# Substitutions in an antibody Fv against DNA polymerase III subunit chi

The target was DNA polymerase III subunit chi from unclassified Betaproteobacteria, possibly a single domain of it.

Target sequence: MTRVDFYFNVSNQLSFACRLIRKVYYDSTINCWEPMLVFCSDKNKLNDFNELLYSFSSLDFLPHIEIGDQLEGKTPIILSQNPWIPVLPRRAKLLLNLDNKICQSFCSFDRVVELVGNMETEKLPAREKFVFYKNRGFEIHNHDIHGKA

Starting Fv, numbered sequentially along each chain: VH: DVQLQESGPSLVKPSQTLSLTCSVTGDSITRGRWSWIRKFPGNRLEYMGYVKSNGSTSYNPSLKSRISITRDTSKNQYYLDLNSVTTEDTATYYCANIHKGYWGQGTLVTVSA VL: DIVLTQSPATLSVTPGNSVSLSCRASQSNYGLLHWYQQKSHESPRLLIKAVEIRVSGIPSRFSGSGSGTDFTLSINSVETEDFGMYFCQQFRSSLLTFGGGTKLEIK

A model of the two together, with the target as the first chain:
Amino acid sequence: MTRVDFYFNVSNQLSFACRLIRKVYYDSTINCWEPMLVFCSDKNKLNDFNELLYSFSSLDFLPHIEIGDQLEGKTPIILSQNPWIPVLPRRAKLLLNLDNKICQSFCSFDRVVELVGNMETEKLPAREKFVFYKNRGFEIHNHDIHGKA
Amino acid sequence: DVQLQESGPSLVKPSQTLSLTCSVTGDSITRGRWSWIRKFPGNRLEYMGYVKSNGSTSYNPSLKSRISITRDTSKNQYYLDLNSVTTEDTATYYCANIHKGYWGQGTLVTVSA
Amino acid sequence: DIVLTQSPATLSVTPGNSVSLSCRASQSNYGLLHWYQQKSHESPRLLIKAVEIRVSGIPSRFSGSGSGTDFTLSINSVETEDFGMYFCQQFRSSLLTFGGGTKLEIK
Repeated sequence: MTRVDFYFNVSNQLSFACRLIRKVYYDSTINCWEPMLVFCSDKNKLNDFNELLYSFSSLDFLPHIEIGDQLEGKTPIILSQNPWIPVLPRRAKLLLNLDNKICQSFCSFDRVVELVGNMETEKLPAREKFVFYKNRGFEIHNHDIHGKA
Repeated sequence: DVQLQESGPSLVKPSQTLSLTCSVTGDSITRGRWSWIRKFPGNRLEYMGYVKSNGSTSYNPSLKSRISITRDTSKNQYYLDLNSVTTEDTATYYCANIHKGYWGQGTLVTVSA
Repeated sequence: DIVLTQSPATLSVTPGNSVSLSCRASQSNYGLLHWYQQKSHESPRLLIKAVEIRVSGIPSRFSGSGSGTDFTLSINSVETEDFGMYFCQQFRSSLLTFGGGTKLEIK
């Protein structure tokens, strides 16, 4: 059953996302059999995130690809603009949603992460996502990161 | 250690093409984004463009008609060509990987008759 | 185009005192903002990436904060080596722009 984690008061979405991915990558031995996926339908925003993720890793061992650039089971982090994700070799560990809308394949993941900032333009889409998950009976965990880096 | 080094002429005549080379050691230009930035008299910095891992480029719209950034991965070098220069193109030119904080030492190019 | 407005243009400070340098963006940028230092006759030096992440080797007296459109570089207990130019830089949608800079000088 997919678990949904909402992080509230995320003041800098993409830098927080990079820190989250790095933490998840290092907290466990992640391999290509249990990948993480980052979804964003906005190509420019996903490109900005890709660029930040590259620069964030001073050791260059946060390997990542865009979906469709398949490597022979060697890539633990996958970036996708497509809400309809091909069947992965195994059930994916984590979906990080950088988009304003629900990733349609979210049920294929053990865990979905939603990030909510402080701007008014972020609140309504986040509310709609929260209601969507709640009305469908998914387990939702809320994390207030106010004052946390 | 990653090092970037600009090379090319220090003086270019108006209407000619300014051509610079960035030589990169300690990292591969096949990964990331490799940029040209210039600093005008008066300390204004201007992003010019980059080439990224798959060879595609992006340019500052104000320069789009005059700029070309290319690379030679076998030499681990990338290049700036700025066409039809004027005296307003006089600046210190840097090659850089902005997000990693790698910068060359800069080369002053003067455009003068 | 995202315009970055830095203030003040010049900031005079006595070594040992603390300062804050402001950078305001014309649009929100998701935290896609870096801070650079440039001393006379040197290349820019990356201090802070992504608003608040201090680069390895940068002294802990430097810190970054902010969100949305308002960002701050703070220097606690300014040292004589800190004098020079400071630039903010953003890269939303691959549109890389720099602020006009703040000159930090001895009072």

Binding was never measured; all structures and outcomes came from computational prediction.

Round 1. VH Lys100→Ser + VL Tyr30→Asn changed CDR-H3 and CDR-L1. The lysine had rested on target Tyr54 and hydrogen-bonded to the Ser57 backbone, while the tyrosine lay against target Leu14 and Lys45 and paired backbones with Leu14. The variant's predicted binding underperformed the reference, the starting design. VH Ser100 made no lasting contact, and VL Asn30 touched target Leu14 and hydrogen-bonded to Asp48 but lacked the backbone pairing. Either shorter side chain could have caused the decline.

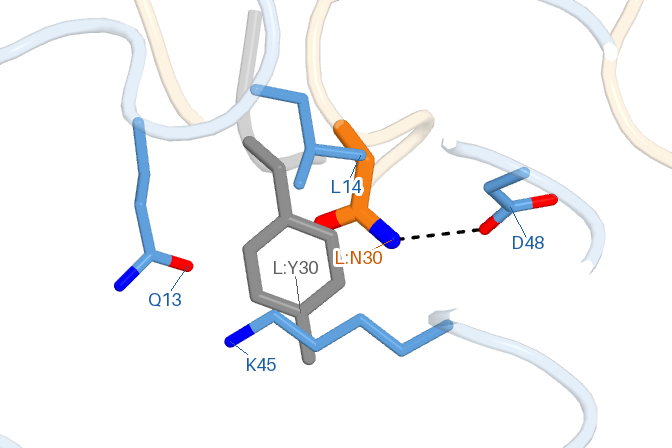
VL Tyr30→Asn beside target Gln13, Leu14, Lys45 and Asp48, with the old side chain gray, the new one orange and the target's residues blue. The close-ups each come from a single predicted structure, whose polar contacts are dashed; the discussion ignores those that don't recur across predictions.

Round 2. VL Ala50→Leu + VL Phe91→Ile replaced a CDR-L2 residue that grazed target Ser15 and Leu52 and a CDR-L3 residue that grazed Asp48, Glu51 and Leu52. Interaction with the target was predicted to be strongly disfavoured. The complex could not be modelled reliably. Crowding or poor fit near target Leu52 was plausible, but neither substitution could be singled out.

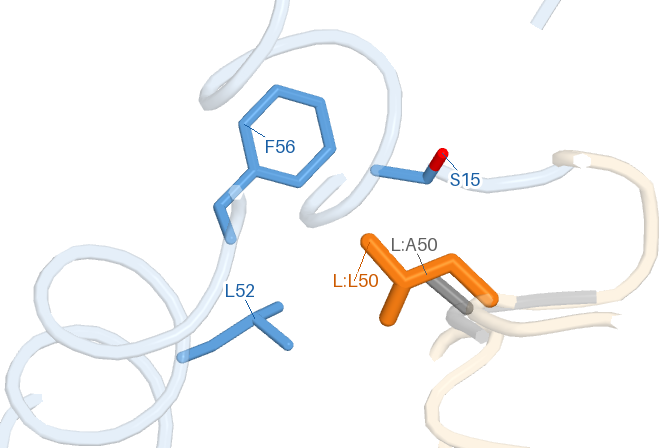
VL Ala50→Leu with target Ser15, Leu52 and Phe56.

Round 3. VL Ser94→Gln altered a CDR-L3 residue whose backbone hydrogen-bonded to target Asp48. The variant was predicted to bind about as well as the reference and was not kept. The glutamine only brushed target Asn44 and Asp48, while VL Ala50 settled against Ser15 and Leu52. The lost bond and the added packing may have cancelled out.

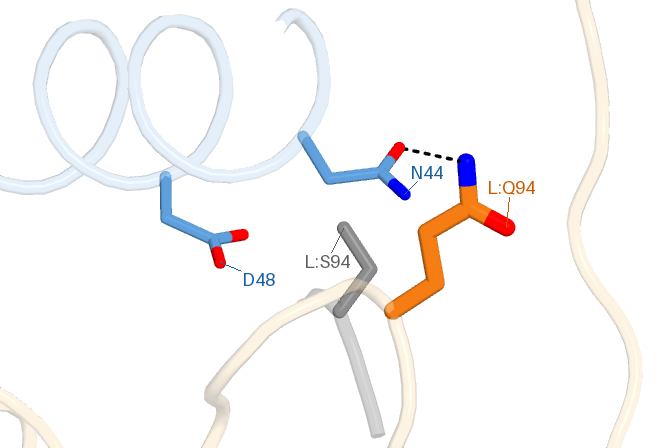
VL Ser94→Gln with target Asn44 and Asp48.

Round 4. VL Phe91→His changed only the ring that sat loosely beside target Asp48, Glu51 and Leu52. Incorporating it sharply reduced predicted affinity. No dependable binding arrangement emerged. The phenylalanine's faint contacts did not explain so large an effect, although it may have supported the surrounding loops in this background.

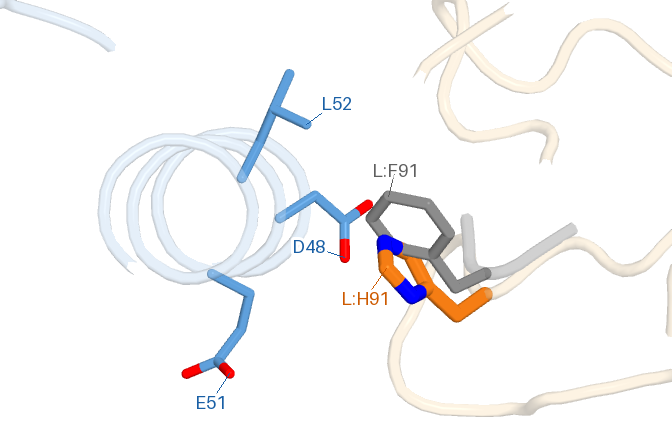
VL Phe91→His with target Asp48, Glu51 and Leu52.

Round 5. VL Lys49→Leu + VL Phe91→His + VL Ser93→Asn + VL Ser94→Gln combined a framework substitution with three in CDR-L3. The lysine had hydrogen-bonded to the target Ser55 backbone, and the phenylalanine had grazed Asp48, Glu51 and Leu52. Both serines had bonded to target Asp48 through their backbones, and VL Ser93 also touched Asn44. The computed call was better, and this became the reference. VL Leu49 nestled against target Leu52, Ser55 and Phe56, and VL His91 met Glu51. VL Asn93 and Gln94 kept the backbone bonds, with the glutamine adding bonds to target Asp48 and the Asn44 backbone and contact with Asn47. Since VL His91 alone had fared badly, its effect appeared to depend on the accompanying substitutions.

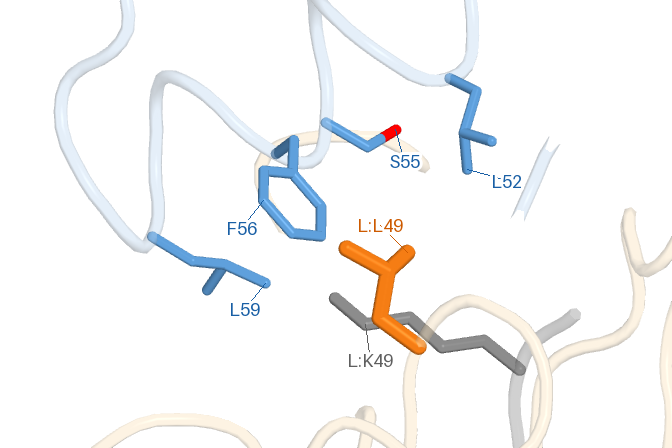
VL Lys49→Leu with target Leu52, Ser55, Phe56 and Leu59.

Round 6. VL Leu49→Lys reverted the framework residue lying on target Leu52, Ser55 and Phe56. The variant's modelled binding fell far below the reference. The lysine regained its bond to the target Ser55 backbone and touched Phe56 but missed Leu52. Contacts also lapsed between VH His99 and target Tyr54, VH Lys100 and Ser58, and VL Gln94 and Asn47. This isolated the leucine as important in the new background, probably because a branched hydrocarbon suited the nonpolar patch better than a charged amine.

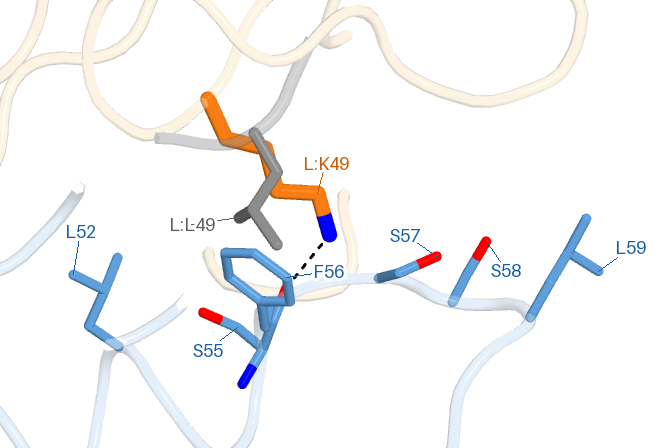
VL Leu49→Lys with target Leu52 and Ser55 through Leu59.

Round 7. VL Leu32→Thr shortened a CDR-L1 side chain that spanned target Leu14, Asp48 and Leu52. The interaction was predicted to be disfavoured. Threonine reached only target Leu52, VL Ala50 lost that same partner, and VL Gln94 gave up hydrogen bonds to Asn44 and Asp48. A new bond from VH His99 to target Glu51 did not compensate. Leucine's length and nonpolar surface seemed necessary to bridge the two target leucines.

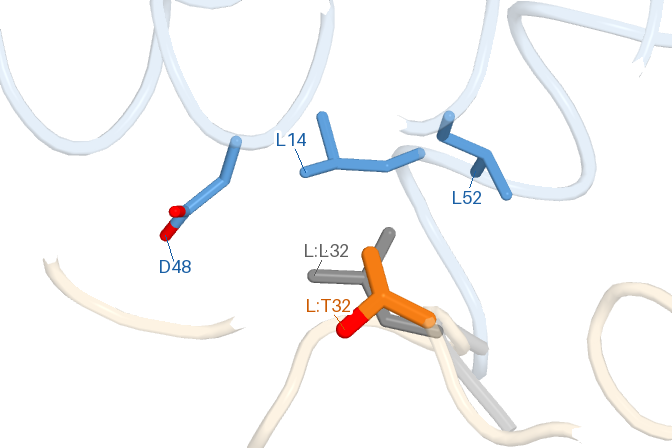
VL Leu32→Thr with target Leu14, Asp48 and Leu52.

Round 8. VL Gln94→Ser removed the amide from a residue engaging target Asn44, Asn47 and Asp48. Predicted binding was much like that of the reference, which kept its glutamine. Serine preserved the backbone bond to target Asp48 and found hydrogen bonds to Asn47 and Glu51. As in round 3, the two residues were interchangeable, presumably because this polar surface offered alternative partners.

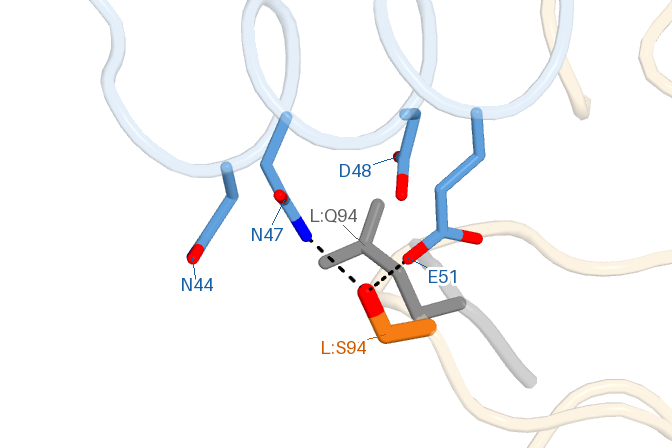
VL Gln94→Ser with target Asn44, Asn47, Asp48 and Glu51.

Round 9. VL Gly31→Ser + VL Val55→Trp enlarged a CDR-L1 residue that skimmed target Asn12 and a CDR-L2 residue resting on Leu59. Incorporating them lowered predicted affinity. The serine hydrogen-bonded to target Asn12, and the tryptophan covered Ser55, Ser58 and Leu59. However, VH Lys100 lost target Ser58, and VL Ala50 lost its backbone bond to Ser15. The added bulk may have displaced more useful contacts, though either substitution could have been responsible.

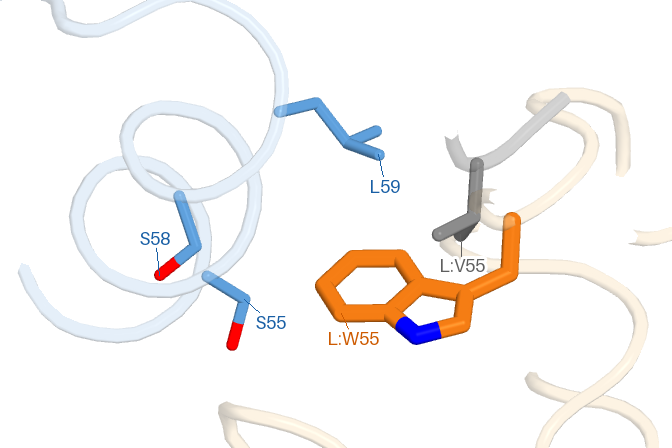
VL Val55→Trp with target Ser55, Ser58 and Leu59.

Round 10. VL Val51→Leu extended a CDR-L2 side chain that was only marginally in contact with target Asn12. The predicted call was worse. Leucine lay against target Asn12 and Ser15, while VH Lys100 again lost Ser58. A larger hydrophobic group probably gained little from these polar neighbours and may have nudged the Fv out of position.

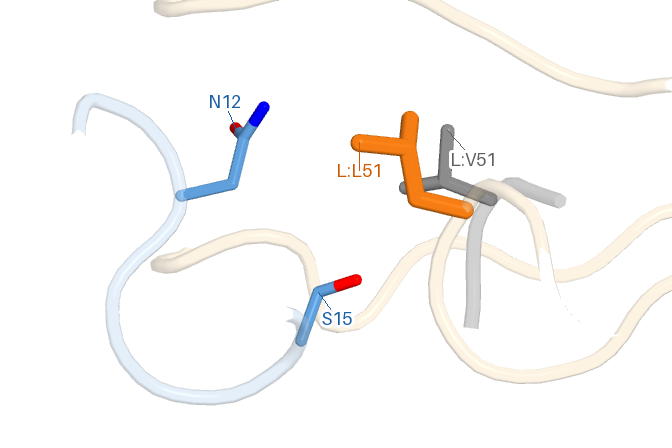
VL Val51→Leu with target Asn12 and Ser15.

Round 11. VH His99→Lys + VL Tyr30→Asp + VL Leu49→Phe + VL Val55→Leu ranged across the interface. In CDR-H3, the histidine had touched target Tyr54 and Ser55 and bonded to Ser58 through its backbone. The tyrosine had engaged target Leu14 and Lys45, the leucine Leu52, Ser55 and Phe56, and the valine Leu59. The variant's predicted binding trailed the reference by a wide margin. Its placement on the target was too uncertain to interpret, and no individual substitution could be blamed.

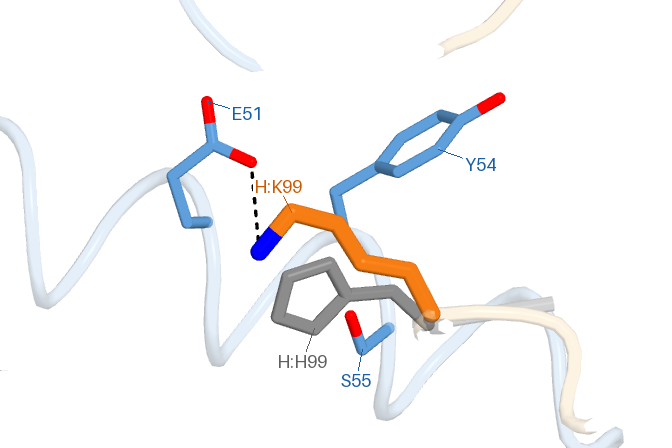
VH His99→Lys with target Glu51, Tyr54 and Ser55.

Round 12. VL Tyr30→Glu + VL Leu49→Ala removed the ring lying on target Leu14 and Lys45 and trimmed the side chain covering Leu52, Ser55 and Phe56. The interaction was computed to be heavily disfavoured. No trustworthy complex resulted. Stripping nonpolar surface from both sites was a likely cause, consistent with rounds 1 and 6, but their shares were unresolved.

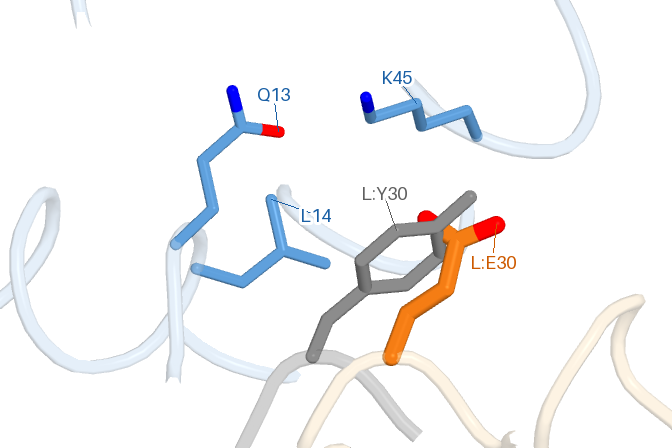
VL Tyr30→Glu with target Gln13, Leu14 and Lys45.

Round 13. VH Asn97→His + VL Gly31→Asn changed a CDR-H3 residue at the fringe of target Tyr54 and the glycine near Asn12. The variant was expected to bind about as tightly as the reference and was set aside. The histidine met target Tyr54, and the new asparagine touched Asn12 and bonded to the Ser11 backbone. Meanwhile, VL Tyr30 lost its packing with target Leu14, and backbone bonds from VL Ala50 and Gly66 were rearranged or lost. The pair apparently traded contacts without net gain.

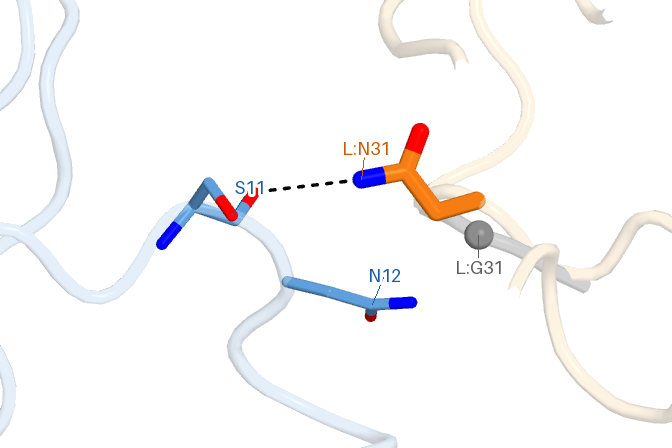
VL Gly31→Asn with target Ser11 and Asn12, the old binder superimposed on the new pose.

Round 14. VH Arg33→Phe replaced a CDR-H1 residue that lay against target Glu51 and formed a salt bridge with it. Incorporating it boosted predicted affinity, and the variant became the reference. The phenyl ring contacted both target Glu51 and Tyr54, while VH Tyr50 and His99 gained hydrogen bonds to Glu51. The salt bridge was probably dispensable because these neighbours satisfied the carboxylate, leaving the ring to add aromatic packing.

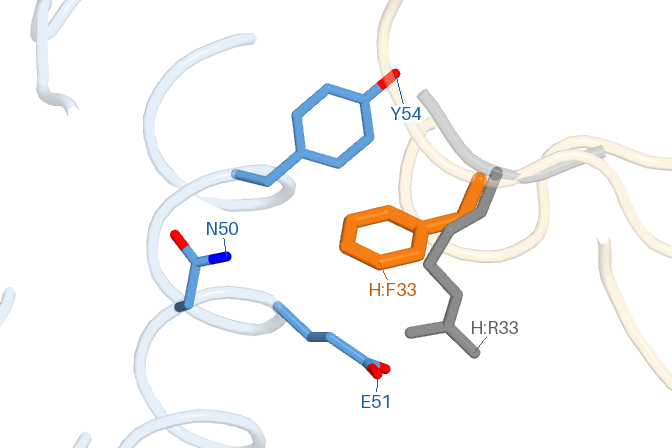
VH Arg33→Phe with target Asn50, Glu51 and Tyr54.

Round 15. VH Gly32→Ala + VL Gly31→Ser added side chains to CDR-H1 and CDR-L1 glycines that lightly touched target Tyr54 and Asn12, respectively. The modelled call was worse. Alanine met target Tyr54, serine bonded to Asn12, and further contacts formed with Ser15 and Glu51, so the contacts did not explain the decline. Loop strain was possible, although the variant with VL Asn31 had held level in round 13.

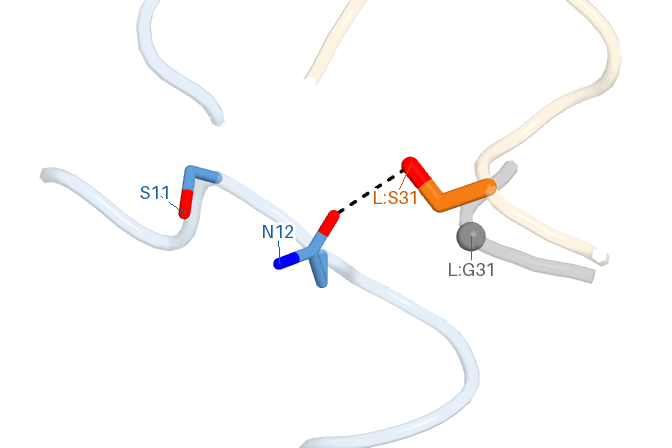
VL Gly31→Ser with target Ser11 and Asn12.

Round 16. VH Phe33→Met + VH Lys100→Arg + VL Tyr30→Phe + VL Gln94→Arg altered both chains. The VH phenylalanine had touched target Glu51 and Tyr54, and the lysine Tyr54 and Ser58. The VL tyrosine had lain on target Leu14 and Lys45, and the glutamine had engaged Asn44, Asn47 and Asp48. The variant's computed binding greatly underperformed the reference. No credible docking was obtained, leaving it unclear whether even the conservative substitutions were tolerated.

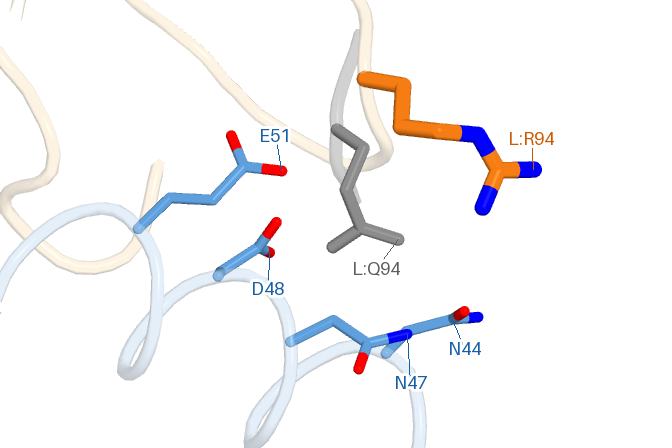
VL Gln94→Arg with target Asn44, Asn47, Asp48 and Glu51.

Round 17. VH Asn54→Asp + VL Ile53→Val changed a CDR-H2 residue with no persistent target contact and a CDR-L2 residue resting on target Phe56. The interaction was predicted to be favoured, and the variant became the reference. The aspartate stayed clear of the target, while valine touched both Arg19 and Phe56. VL Ala50 also reached target Phe56, although VL Leu49 lost Leu52. The smaller side chain may have let CDR-L2 sit closer, but an indirect effect of the aspartate could not be excluded.

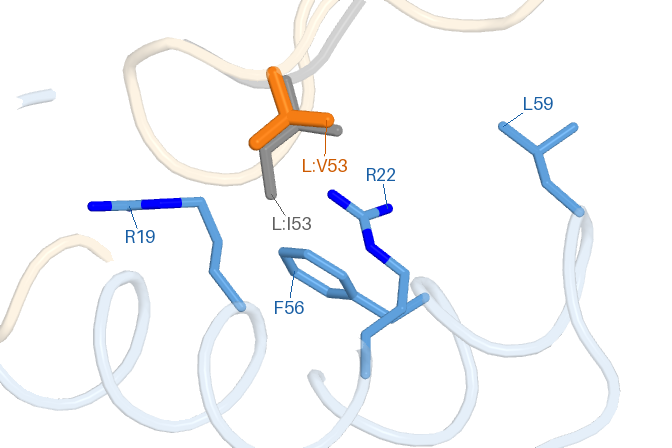
VL Ile53→Val with target Arg19, Arg22, Phe56 and Leu59.

The best design was that of round 17, predicted to bind far better than the start and with a confidently modelled interface. It carried VH Arg33→Phe + Asn54→Asp and VL Lys49→Leu + Ile53→Val + Phe91→His + Ser93→Asn + Ser94→Gln.

Final sequence: VH: DVQLQESGPSLVKPSQTLSLTCSVTGDSITRGFWSWIRKFPGNRLEYMGYVKSDGSTSYNPSLKSRISITRDTSKNQYYLDLNSVTTEDTATYYCANIHKGYWGQGTLVTVSA VL: DIVLTQSPATLSVTPGNSVSLSCRASQSNYGLLHWYQQKSHESPRLLILAVEVRVSGIPSRFSGSGSGTDFTLSINSVETEDFGMYFCQQHRNQLLTFGGGTKLEIK

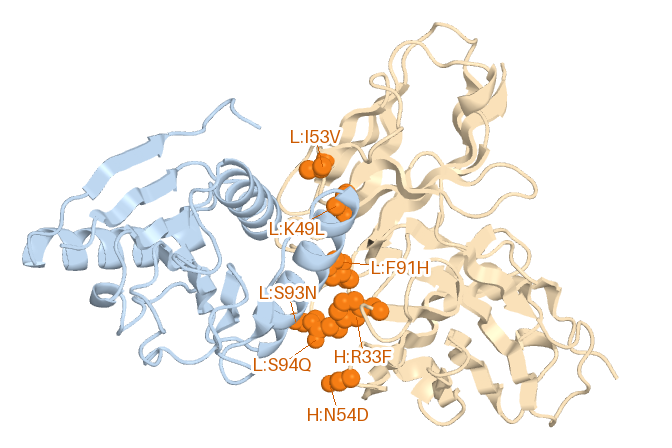
The final complex, with the target pale blue, the binder pale orange and side chains differing from the start as orange spheres.

The predictions favoured nonpolar coverage of target Leu14, Leu52, Tyr54 and Phe56. The clearest evidence supported leucine at VL 32 and VL 49 and phenylalanine at VH 33. Small hydrophobic residues at VL 50 and 53 completed the packing around target Phe56. VL Tyr30, VH His99 and VH Lys100 also appeared worth keeping, though they were only replaced in combinations.

Around that core, the models favoured polar partners: VH Tyr50 and His99 for target Glu51, VL Glu52 for a salt bridge with Arg19, and the backbones of VL 93 and 94 for Asp48. VL 94 accepted serine or glutamine. The predictions argued against shortening VL Leu32, lengthening VL Val51, and pairing VL His91 with Lys49, and less directly against serine at VL 31. Added contacts near target Asn12 never brought a predicted gain, whereas nonpolar packing along the helix from Glu51 to Phe56 accompanied every improvement.